# Antibody Fv variants against bacterial ribosomal protein bL21

The binder, an antibody Fv, covers a surface of large ribosomal subunit protein bL21 formed mainly by β-strands, with acidic side chains, threonines and exposed backbone groups. All structures and effects described here are computed, with each outcome decided by prediction rather than by experiment.

Target sequence: MYAIIETGGKQLKVEEGQSIYVEKVDAADGENVTFDKVLVVGGDETKVGAPYVDGATVTASVDKQGRQQKITVFKYKPKKNYKRKQGHRQPYTKLTVDKINA

Starting Fv: VH: EVQLVQSGAEVKKPGESLKISCKGSGYTLTSNQVGWVRQMPGKGLEWMGYIYLSNSNARYSEKFKVQVTISADKSISTAYLQWSSLKASDTAMYYCARPGGGKSPPLALHVWGQGTLVTVSS VL: DIVMTQTPLSLSVTPGQPASISCRSSQSLVDSKGYTYLHWYLQKPGQSPQLLIYEASKRASGVPDRFSGSGSGTDFTLKISRVEAEDVGVYYCMQDRRLPSTFGQGTKVEIK

A model of the two together, with the target as the first chain:
Amino acid sequence: MYAIIETGGKQLKVEEGQSIYVEKVDAADGENVTFDKVLVVGGDETKVGAPYVDGATVTASVDKQGRQQKITVFKYKPKKNYKRKQGHRQPYTKLTVDKINA
Amino acid sequence: EVQLVQSGAEVKKPGESLKISCKGSGYTLTSNQVGWVRQMPGKGLEWMGYIYLSNSNARYSEKFKVQVTISADKSISTAYLQWSSLKASDTAMYYCARPGGGKSPPLALHVWGQGTLVTVSS
Amino acid sequence: DIVMTQTPLSLSVTPGQPASISCRSSQSLVDSKGYTYLHWYLQKPGQSPQLLIYEASKRASGVPDRFSGSGSGTDFTLKISRVEAEDVGVYYCMQDRRLPSTFGQGTKVEIK
Repeated sequence: MYAIIETGGKQLKVEEGQSIYVEKVDAADGENVTFDKVLVVGGDETKVGAPYVDGATVTASVDKQGRQQKITVFKYKPKKNYKRKQGHRQPYTKLTVDKINA
Repeated sequence: EVQLVQSGAEVKKPGESLKISCKGSGYTLTSNQVGWVRQMPGKGLEWMGYIYLSNSNARYSEKFKVQVTISADKSISTAYLQWSSLKASDTAMYYCARPGGGKSPPLALHVWGQGTLVTVSS
Repeated sequence: DIVMTQTPLSLSVTPGQPASISCRSSQSLVDSKGYTYLHWYLQKPGQSPQLLIYEASKRASGVPDRFSGSGSGTDFTLKISRVEAEDVGVYYCMQDRRLPSTFGQGTKVEIK
């Protein structure tokens, strides 16, 4: 059984026991969180939401809070010989998917 | 109806190894998660950790992390709790338990095994 | 770890009278969406624990309506409106808001 959830403006396919990375959620390490924007619950019988499957949720636990590795962007301008470096680190939350409630 | 059937009582000596089992049966699907709970004689309940049968990913209470191994055999719907070297202080009742299916968001333990009594004495 | 404190640790109740058990947590068990991660279990003498109340106030299947749960945040109460002989045993609160999950010490309920 799997679910497709919406969090942080993104859709993610999740299964119980899976580690996932999502846009930062405000929770401490080890806390359980519940996602209630469930687009699809799939398995032997598939339920598709319009837009969300009514009453379906996904419970997960926070493994850690972190930031993504820096993304380095180089620009090269042939008429002007320079290199420009930009760093950006997106906050994320690592979760373990504990239960798909459907 | 989902049921959890545990292996029988054990009498062991300190230093011996032991592996006890918890087998799921019935047609209800299924929380994939199986947890273990210890109850020392005359004491309360202690959560030890849990495992996902699908991928054998196990998570432990820090207290039990180095004392036991939680494992699973997905093909027979069975979780295991294992000691490499038993101590007298491991004497306890051990329960397996799992969340129910359906739309209950928190991980309430709806189904419990009958318990396995482990006695460790000289 | 979230510490769960039950009071009282023991109750002796005349049959037909009410009983009340308190459970306090060291941290809030309610998330920002209002889901409550507090459950109550009964362990009758010689038996495995059984779920009574989940999410603070919801009765598990087959549990009589004389059992009710209430509370929010860090303070929770289990009530038995009219204690019967079959209600004897040890009652535990449990949180699964934060790993590791933890139980209260238990409250032993006996009939006078």

Numbering is sequential along each chain. Binder residues are marked heavy or light, and unmarked residues belong to the target. Each variant is built on the current lead, initially the starting Fv, and its mutations are carried forward only if it replaces that lead.

## Heavy p.Asn57His/heavy p.Gly100Ser/light p.Tyr37Asp

Heavy Asn57 (CDR-H2) hydrogen-bonds to the Gly17 backbone, and the heavy Gly100 backbone (CDR-H3) to Lys99. Light Tyr37 (CDR-L1) rests against Asn32 and bonds to Thr34. The binder bearing these mutations is predicted to engage the target far less tightly than the current lead does. It cannot be placed reliably, so its contacts offer no explanation.

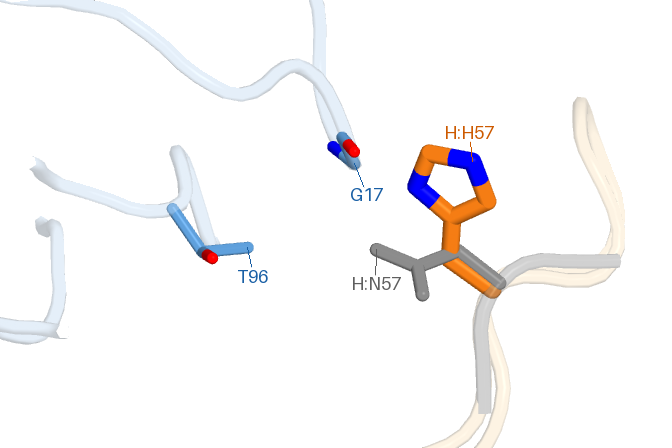
Heavy p.Asn57His, superimposed on the earlier pose near target Gly17 and Thr96, with the old side chain gray, the new orange and target residues blue. Each close-up shows one of several predicted models, with close polar atoms joined by dashes; the text counts only contacts that most of the models share.

## Heavy p.Asn32Lys/p.Ser104Tyr

Heavy Asn32 (CDR-H1) grazes Glu16, and the heavy Ser104 backbone (CDR-H3) bonds to Lys99. Carrying both mutations, the binder is impaired in predicted binding. Its placement is uncertain, and neither larger side chain can be blamed individually.

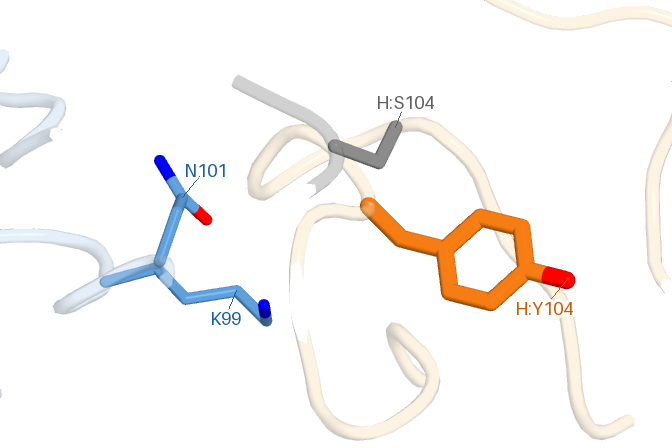
Heavy p.Ser104Tyr near target Lys99 and Asn101.

## Light p.Tyr37Phe

This mutation removes the hydroxyl through which light Tyr37 bonds to Thr34. The modelled interaction benefits, and the variant becomes the current lead. The ring still lies against Asn32, while heavy Pro105 gains packing with Thr59 and light Tyr35 loses it with Thr34. The ring probably matters more than the hydroxyl, whose bond may not repay the cost of shedding water.

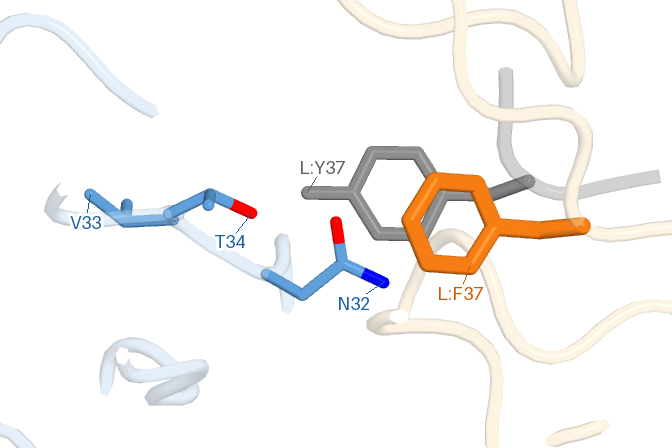
Light p.Tyr37Phe beside target Asn32, Val33 and Thr34.

## Light p.Ser101Tyr

Light Ser101 (CDR-L3) makes no persistent target contact. The binder bearing tyrosine is predicted to engage less tightly than the current lead. The ring only brushes Asn32 and Asp98. Heavy Gly102 gains a backbone bond with Ala102 and light Tyr35 regains Thr34, but heavy Pro105 loses its Thr59 packing. In this background, the added bulk may shift the loops unfavorably.

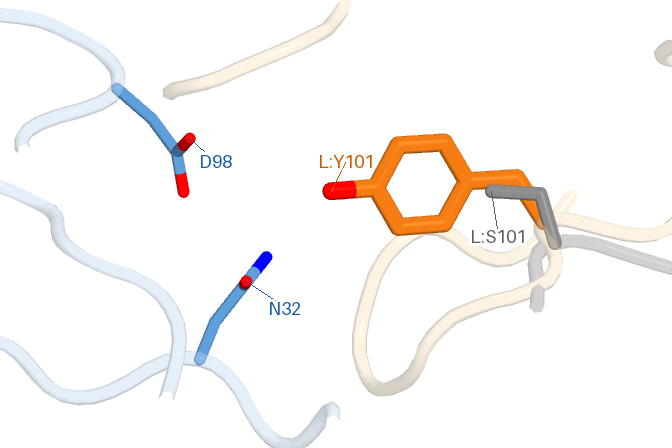
Light p.Ser101Tyr near target Asn32 and Asp98.

## Heavy p.Thr30Arg/p.Tyr50Leu/p.Tyr52Ser

Heavy Thr30 (CDR-H1) grazes Glu16. In CDR-H2, heavy Tyr50 and heavy Tyr52 both hydrogen-bond to Asp98, and the latter also covers Gly17. Carrying these mutations, the binder is improved in predicted binding and becomes the current lead.

Heavy Arg30 makes only marginal contacts and heavy Leu50 none that persist. However, heavy Ser52 and heavy Ser54 now bond to the Glu16 backbone, and heavy Gln33 to the Asp98 backbone. Removing the rings may let the loops settle against the target's main chain, though no mutation's contribution is isolated.

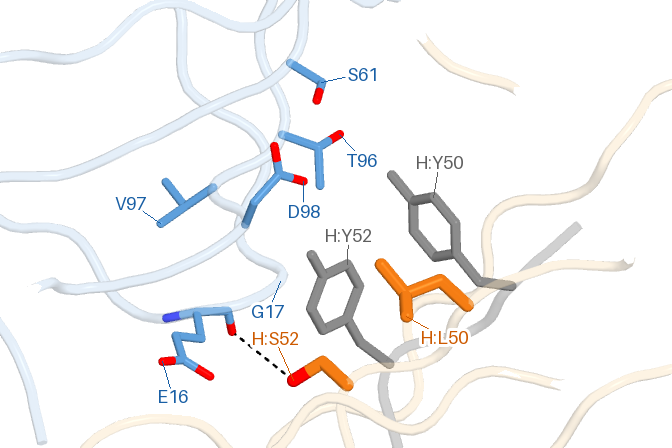
Heavy p.Tyr50Leu/p.Tyr52Ser facing target Glu16, Gly17 and Asp98.

## Heavy p.Gln33Met/p.Ser54Gly

Heavy Gln33 (CDR-H1) and heavy Ser54 (CDR-H2) bond to the backbones of Asp98 and Glu16, respectively. With both replaced, the computed interaction suffers. Methionine lies against Glu16 and Asp98, while glycine makes no lasting contact. Nonpolar packing apparently fails to replace the lost hydrogen bonds.

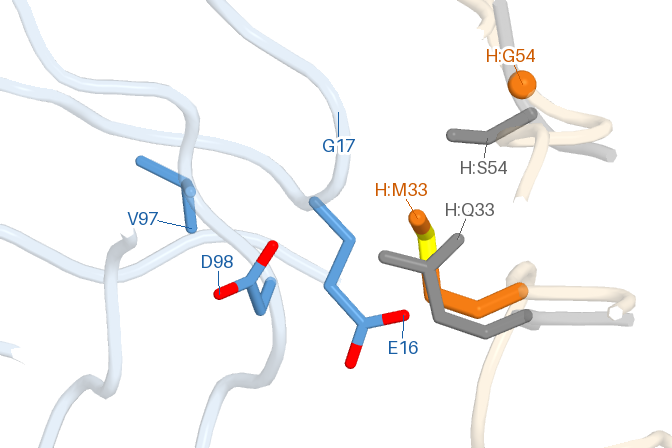
Heavy p.Gln33Met/p.Ser54Gly near target Glu16 and Asp98.

## Light p.Arg97Leu

Light Arg97 (CDR-L3) forms a salt bridge with Glu31 and a hydrogen-bond network with Asn32. The binder bearing leucine is expected to engage less tightly than the current lead. Leucine merely skims Asn32, and even the backbone bonds disappear, suggesting that the charge pair holds this loop against the strand.

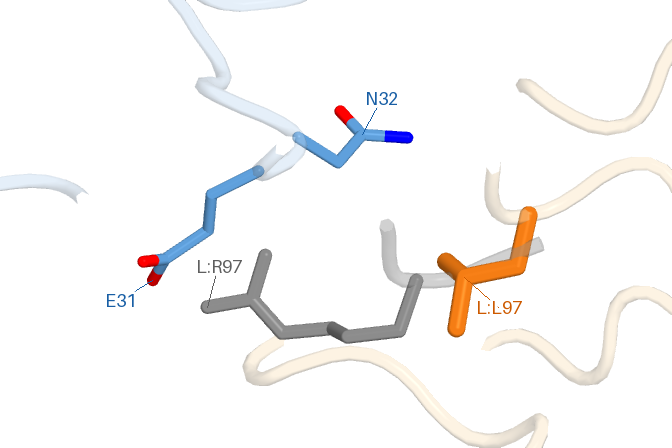
Light p.Arg97Leu beside target Glu31 and Asn32.

## Heavy p.Asn57Leu

Heavy Asn57 hydrogen-bonds to the Gly17 backbone. Carrying leucine there, the binder is severely impaired in predicted binding and has no dependable placement. Leucine is similar in size but lacks the amide, so that bond is probably an important anchor. The earlier variant containing histidine here is consistent with this reading.

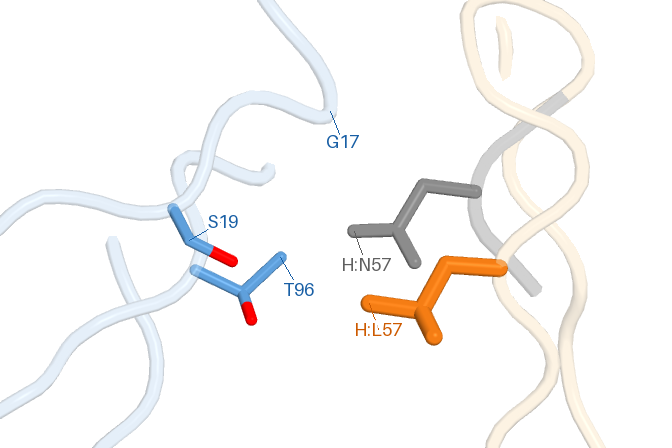
Heavy p.Asn57Leu near target Gly17, Ser19 and Thr96.

## Heavy p.Gly101Thr/p.Ser104Pro/p.Pro106Ala

In CDR-H3, heavy Gly101 and heavy Pro106 lightly contact Lys99, which bonds to the heavy Ser104 backbone. The modelled interaction suffers greatly. These local contacts survive and heavy Arg59 gains a bond to Ser61, but heavy Gln33 and heavy Asn57 lose their bonds to the target backbone. Replacing glycine and relocating proline may reshape the loop enough to displace its neighbors.

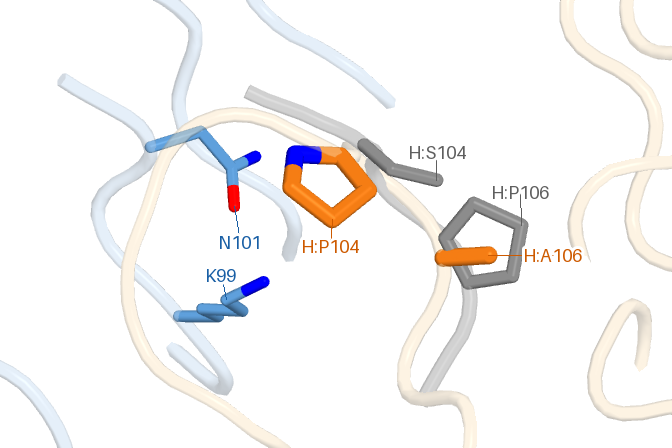
Heavy p.Ser104Pro/p.Pro106Ala near target Lys99 and Asn101.

## Heavy p.Ser52His/p.Pro106Thr

Heavy Ser52 bonds to the Glu16 backbone, and heavy Pro106 grazes Lys99. The binder bearing both mutations is predicted to engage more tightly and becomes the current lead. Histidine fits against Gly17 and Asp98 and hydrogen-bonds to the latter, while the threonine backbone bonds to Lys99. Heavy Pro99 also meets Lys99, and heavy Arg59 bonds to Ser61. A compact hydrogen-donating ring plausibly suits this acidic patch, although either mutation could supply the gain.

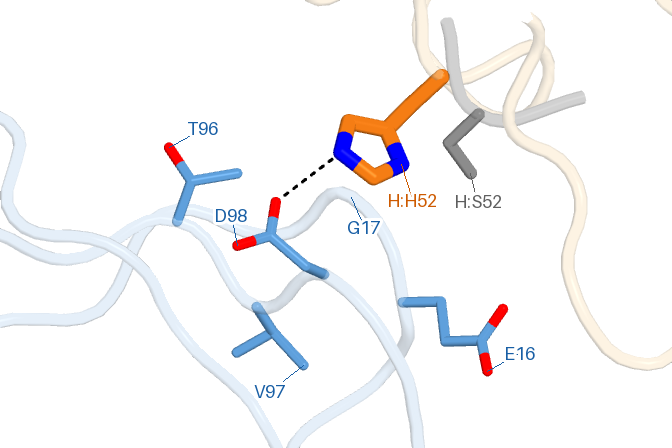
Heavy p.Ser52His facing target Glu16, Gly17 and Asp98.

## Heavy p.Gly100Ile/p.Gly102Arg/p.Leu107Ile

Both CDR-H3 glycines brush Lys99, with heavy Gly102 also near Asn101 and Ala102. Heavy Leu107 rests against Asp98 and Lys99. Carrying these mutations, the binder is impaired in computed binding.

Arginine reaches Met1, bonds to the Ile100 backbone and pairs with Glu16, and the loop backbone gains bonds to Lys99. Yet heavy Ile107 loses regular contact, heavy Pro99 and heavy Lys103 lose their packing, and heavy Asn32 loses its backbone bond to Glu16. The new polar contacts seem not to compensate for a poorer fit.

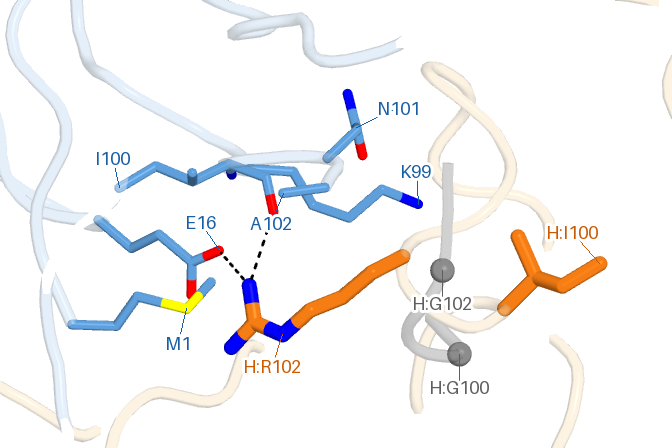
Heavy p.Gly100Ile/p.Gly102Arg near target Met1, Glu16, Lys99 and Ile100.

## Heavy p.Leu109Phe/light p.Asp96Thr

Heavy Leu109 (CDR-H3) has no sustained target contact, while the light Asp96 backbone (CDR-L3) bonds to Asn32. The predicted interaction is essentially unaffected. Phenylalanine remains uninvolved, and threonine only grazes Asn32. New CDR-H3 contacts with Lys99 and Thr59 may offset losses at Asn32, Thr34 and Asp98.

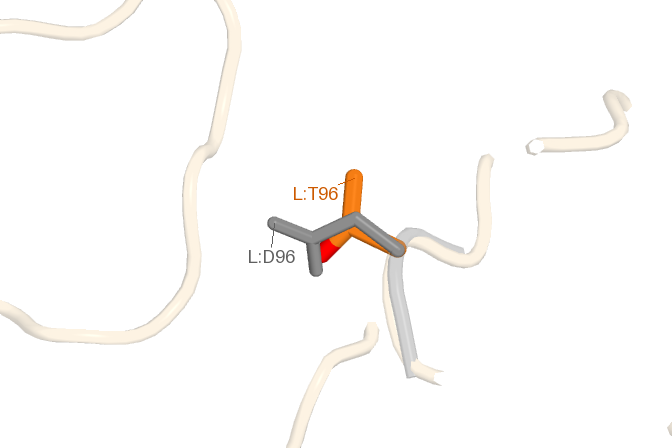
Light p.Asp96Thr, with no target residue close enough to draw.

## Heavy p.Leu50Tyr/p.His52Asp/p.Gly102Asp

Heavy Leu50 lacks a stable contact, heavy His52 engages Gly17 and Asp98, and heavy Gly102 skims the target's C-terminal segment. The binder bearing these mutations is predicted to engage far less tightly than the current lead. Heavy Tyr50 bonds to Asp98 and heavy Asp102 pairs with Lys99, but heavy Asp52, although bonded to the Gly17 backbone, sits close to Glu16. Repulsion between these acids is a likely contributor, and light Asp96 also loses its bond to Asn32.

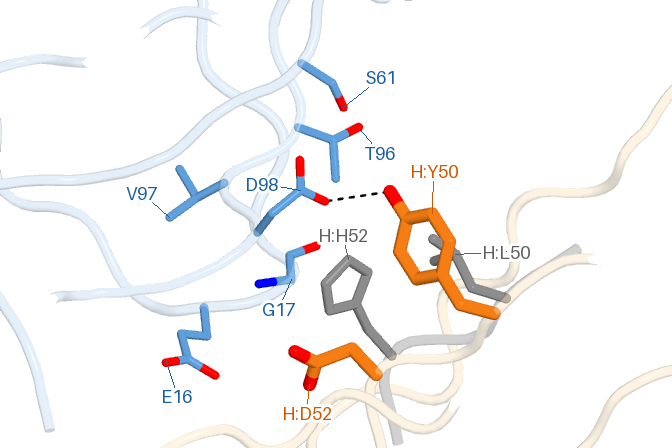
Heavy p.Leu50Tyr/p.His52Asp facing target Glu16, Gly17 and Asp98.

## Heavy p.Arg30Thr

Heavy Arg30 lies against Met1 in the current lead. Carrying the original threonine, the binder is about unchanged in predicted binding, so arginine stays. Threonine brushes Met1 and Glu16, while CDR-H3 gains bonds to the Ala102 and Asp54 backbones. Arginine thus appears dispensable in this background.

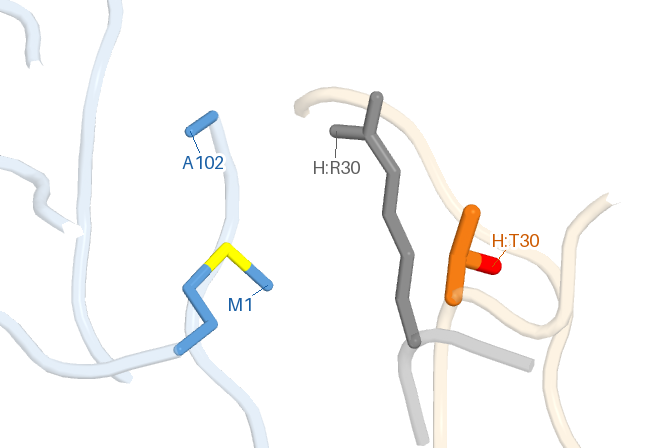
Heavy p.Arg30Thr with target Met1 and Ala102.

## Heavy p.Lys103Gln/p.Ser104Lys

In CDR-H3, heavy Lys103 contacts Ala102, and the heavy Ser104 backbone bonds to Lys99. The modelled interaction suffers. Glutamine meets Gly55 and Ala102 and bonds to the Asp54 backbone, and the Lys99 bond persists. These local contacts do not explain the decline, though heavy Gln33 loses its bond to Asp98.

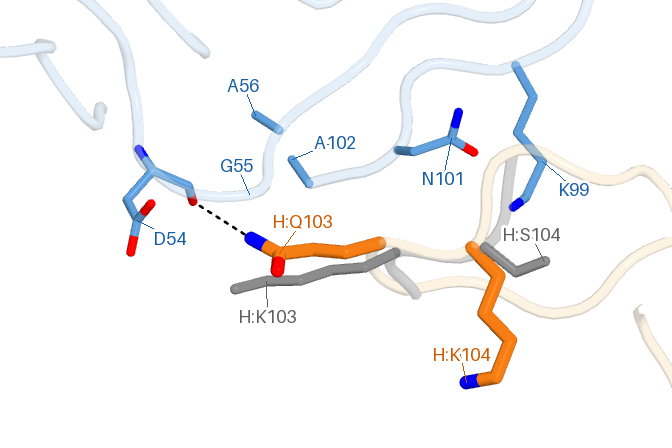
Heavy p.Lys103Gln/p.Ser104Lys near target Asp54, Gly55, Lys99 and Ala102.

## Heavy p.Arg59Lys/light p.Ser101Tyr

Heavy Arg59 (CDR-H2) forms a salt bridge with Asp63 and bonds to Ser61 and Thr96, whereas light Ser101 has no lasting contact. The binder bearing both mutations is predicted to engage more tightly and becomes the current lead.

Lysine keeps the Asp63 and Thr96 interactions, gives up Ser61 and adds packing against Thr96, while tyrosine only grazes Asp98. Heavy Gly102 gains a backbone bond with Ala102, and heavy Gln33 loses its bond to Asp98. Tyrosine alone was unfavorable in an earlier lead, which points toward lysine, but the altered background leaves the credit unresolved.

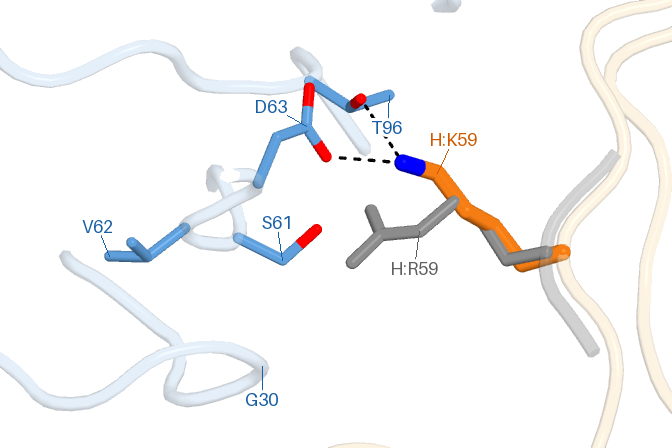
Heavy p.Arg59Lys beside target Ser61, Asp63 and Thr96.

## The final design and the target's preferences

The best design overall combines heavy p.Thr30Arg/p.Tyr50Leu/p.Tyr52His/p.Arg59Lys/p.Pro106Thr with light p.Tyr37Phe/p.Ser101Tyr. Its interface is modelled with confidence, and its predicted binding is far better than that of the starting Fv.

Final Fv: VH: EVQLVQSGAEVKKPGESLKISCKGSGYTLRSNQVGWVRQMPGKGLEWMGLIHLSNSNAKYSEKFKVQVTISADKSISTAYLQWSSLKASDTAMYYCARPGGGKSPTLALHVWGQGTLVTVSS VL: DIVMTQTPLSLSVTPGQPASISCRSSQSLVDSKGYTFLHWYLQKPGQSPQLLIYEASKRASGVPDRFSGSGSGTDFTLKISRVEAEDVGVYYCMQDRRLPYTFGQGTKVEIK

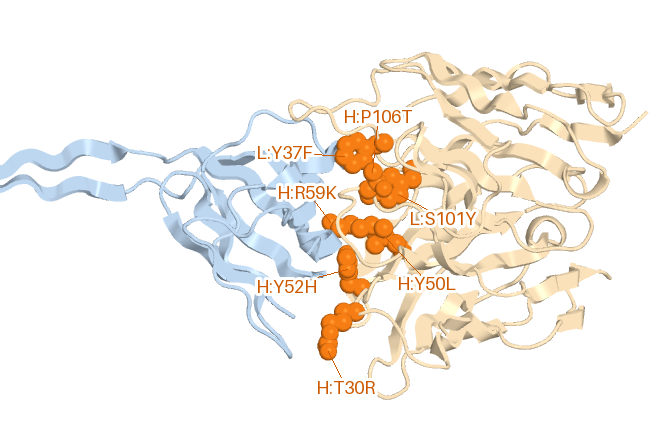
The final complex, with the target pale blue, the binder pale orange and side chains differing from the start as orange spheres.

The predictions favor polar side chains matched to the target's exposed backbone and acids. The clearest cases are an amide at heavy 57 for Gly17 and arginine at light 97 for Glu31 and Asn32. Beside Asn32, they prefer phenylalanine to tyrosine at light 37.

Less directly, combined mutations support histidine at heavy 52, serine at heavy 54 and lysine at heavy 59 opposite Asp63. They also favor a glycine-rich CDR-H3 that offers its backbone to Lys99, with heavy Leu107 against Asp98 and Lys99. The predictions disfavor an acid near Glu16, nonpolar replacements for the polar anchors, and extensive changes to CDR-H3, even when these add contacts.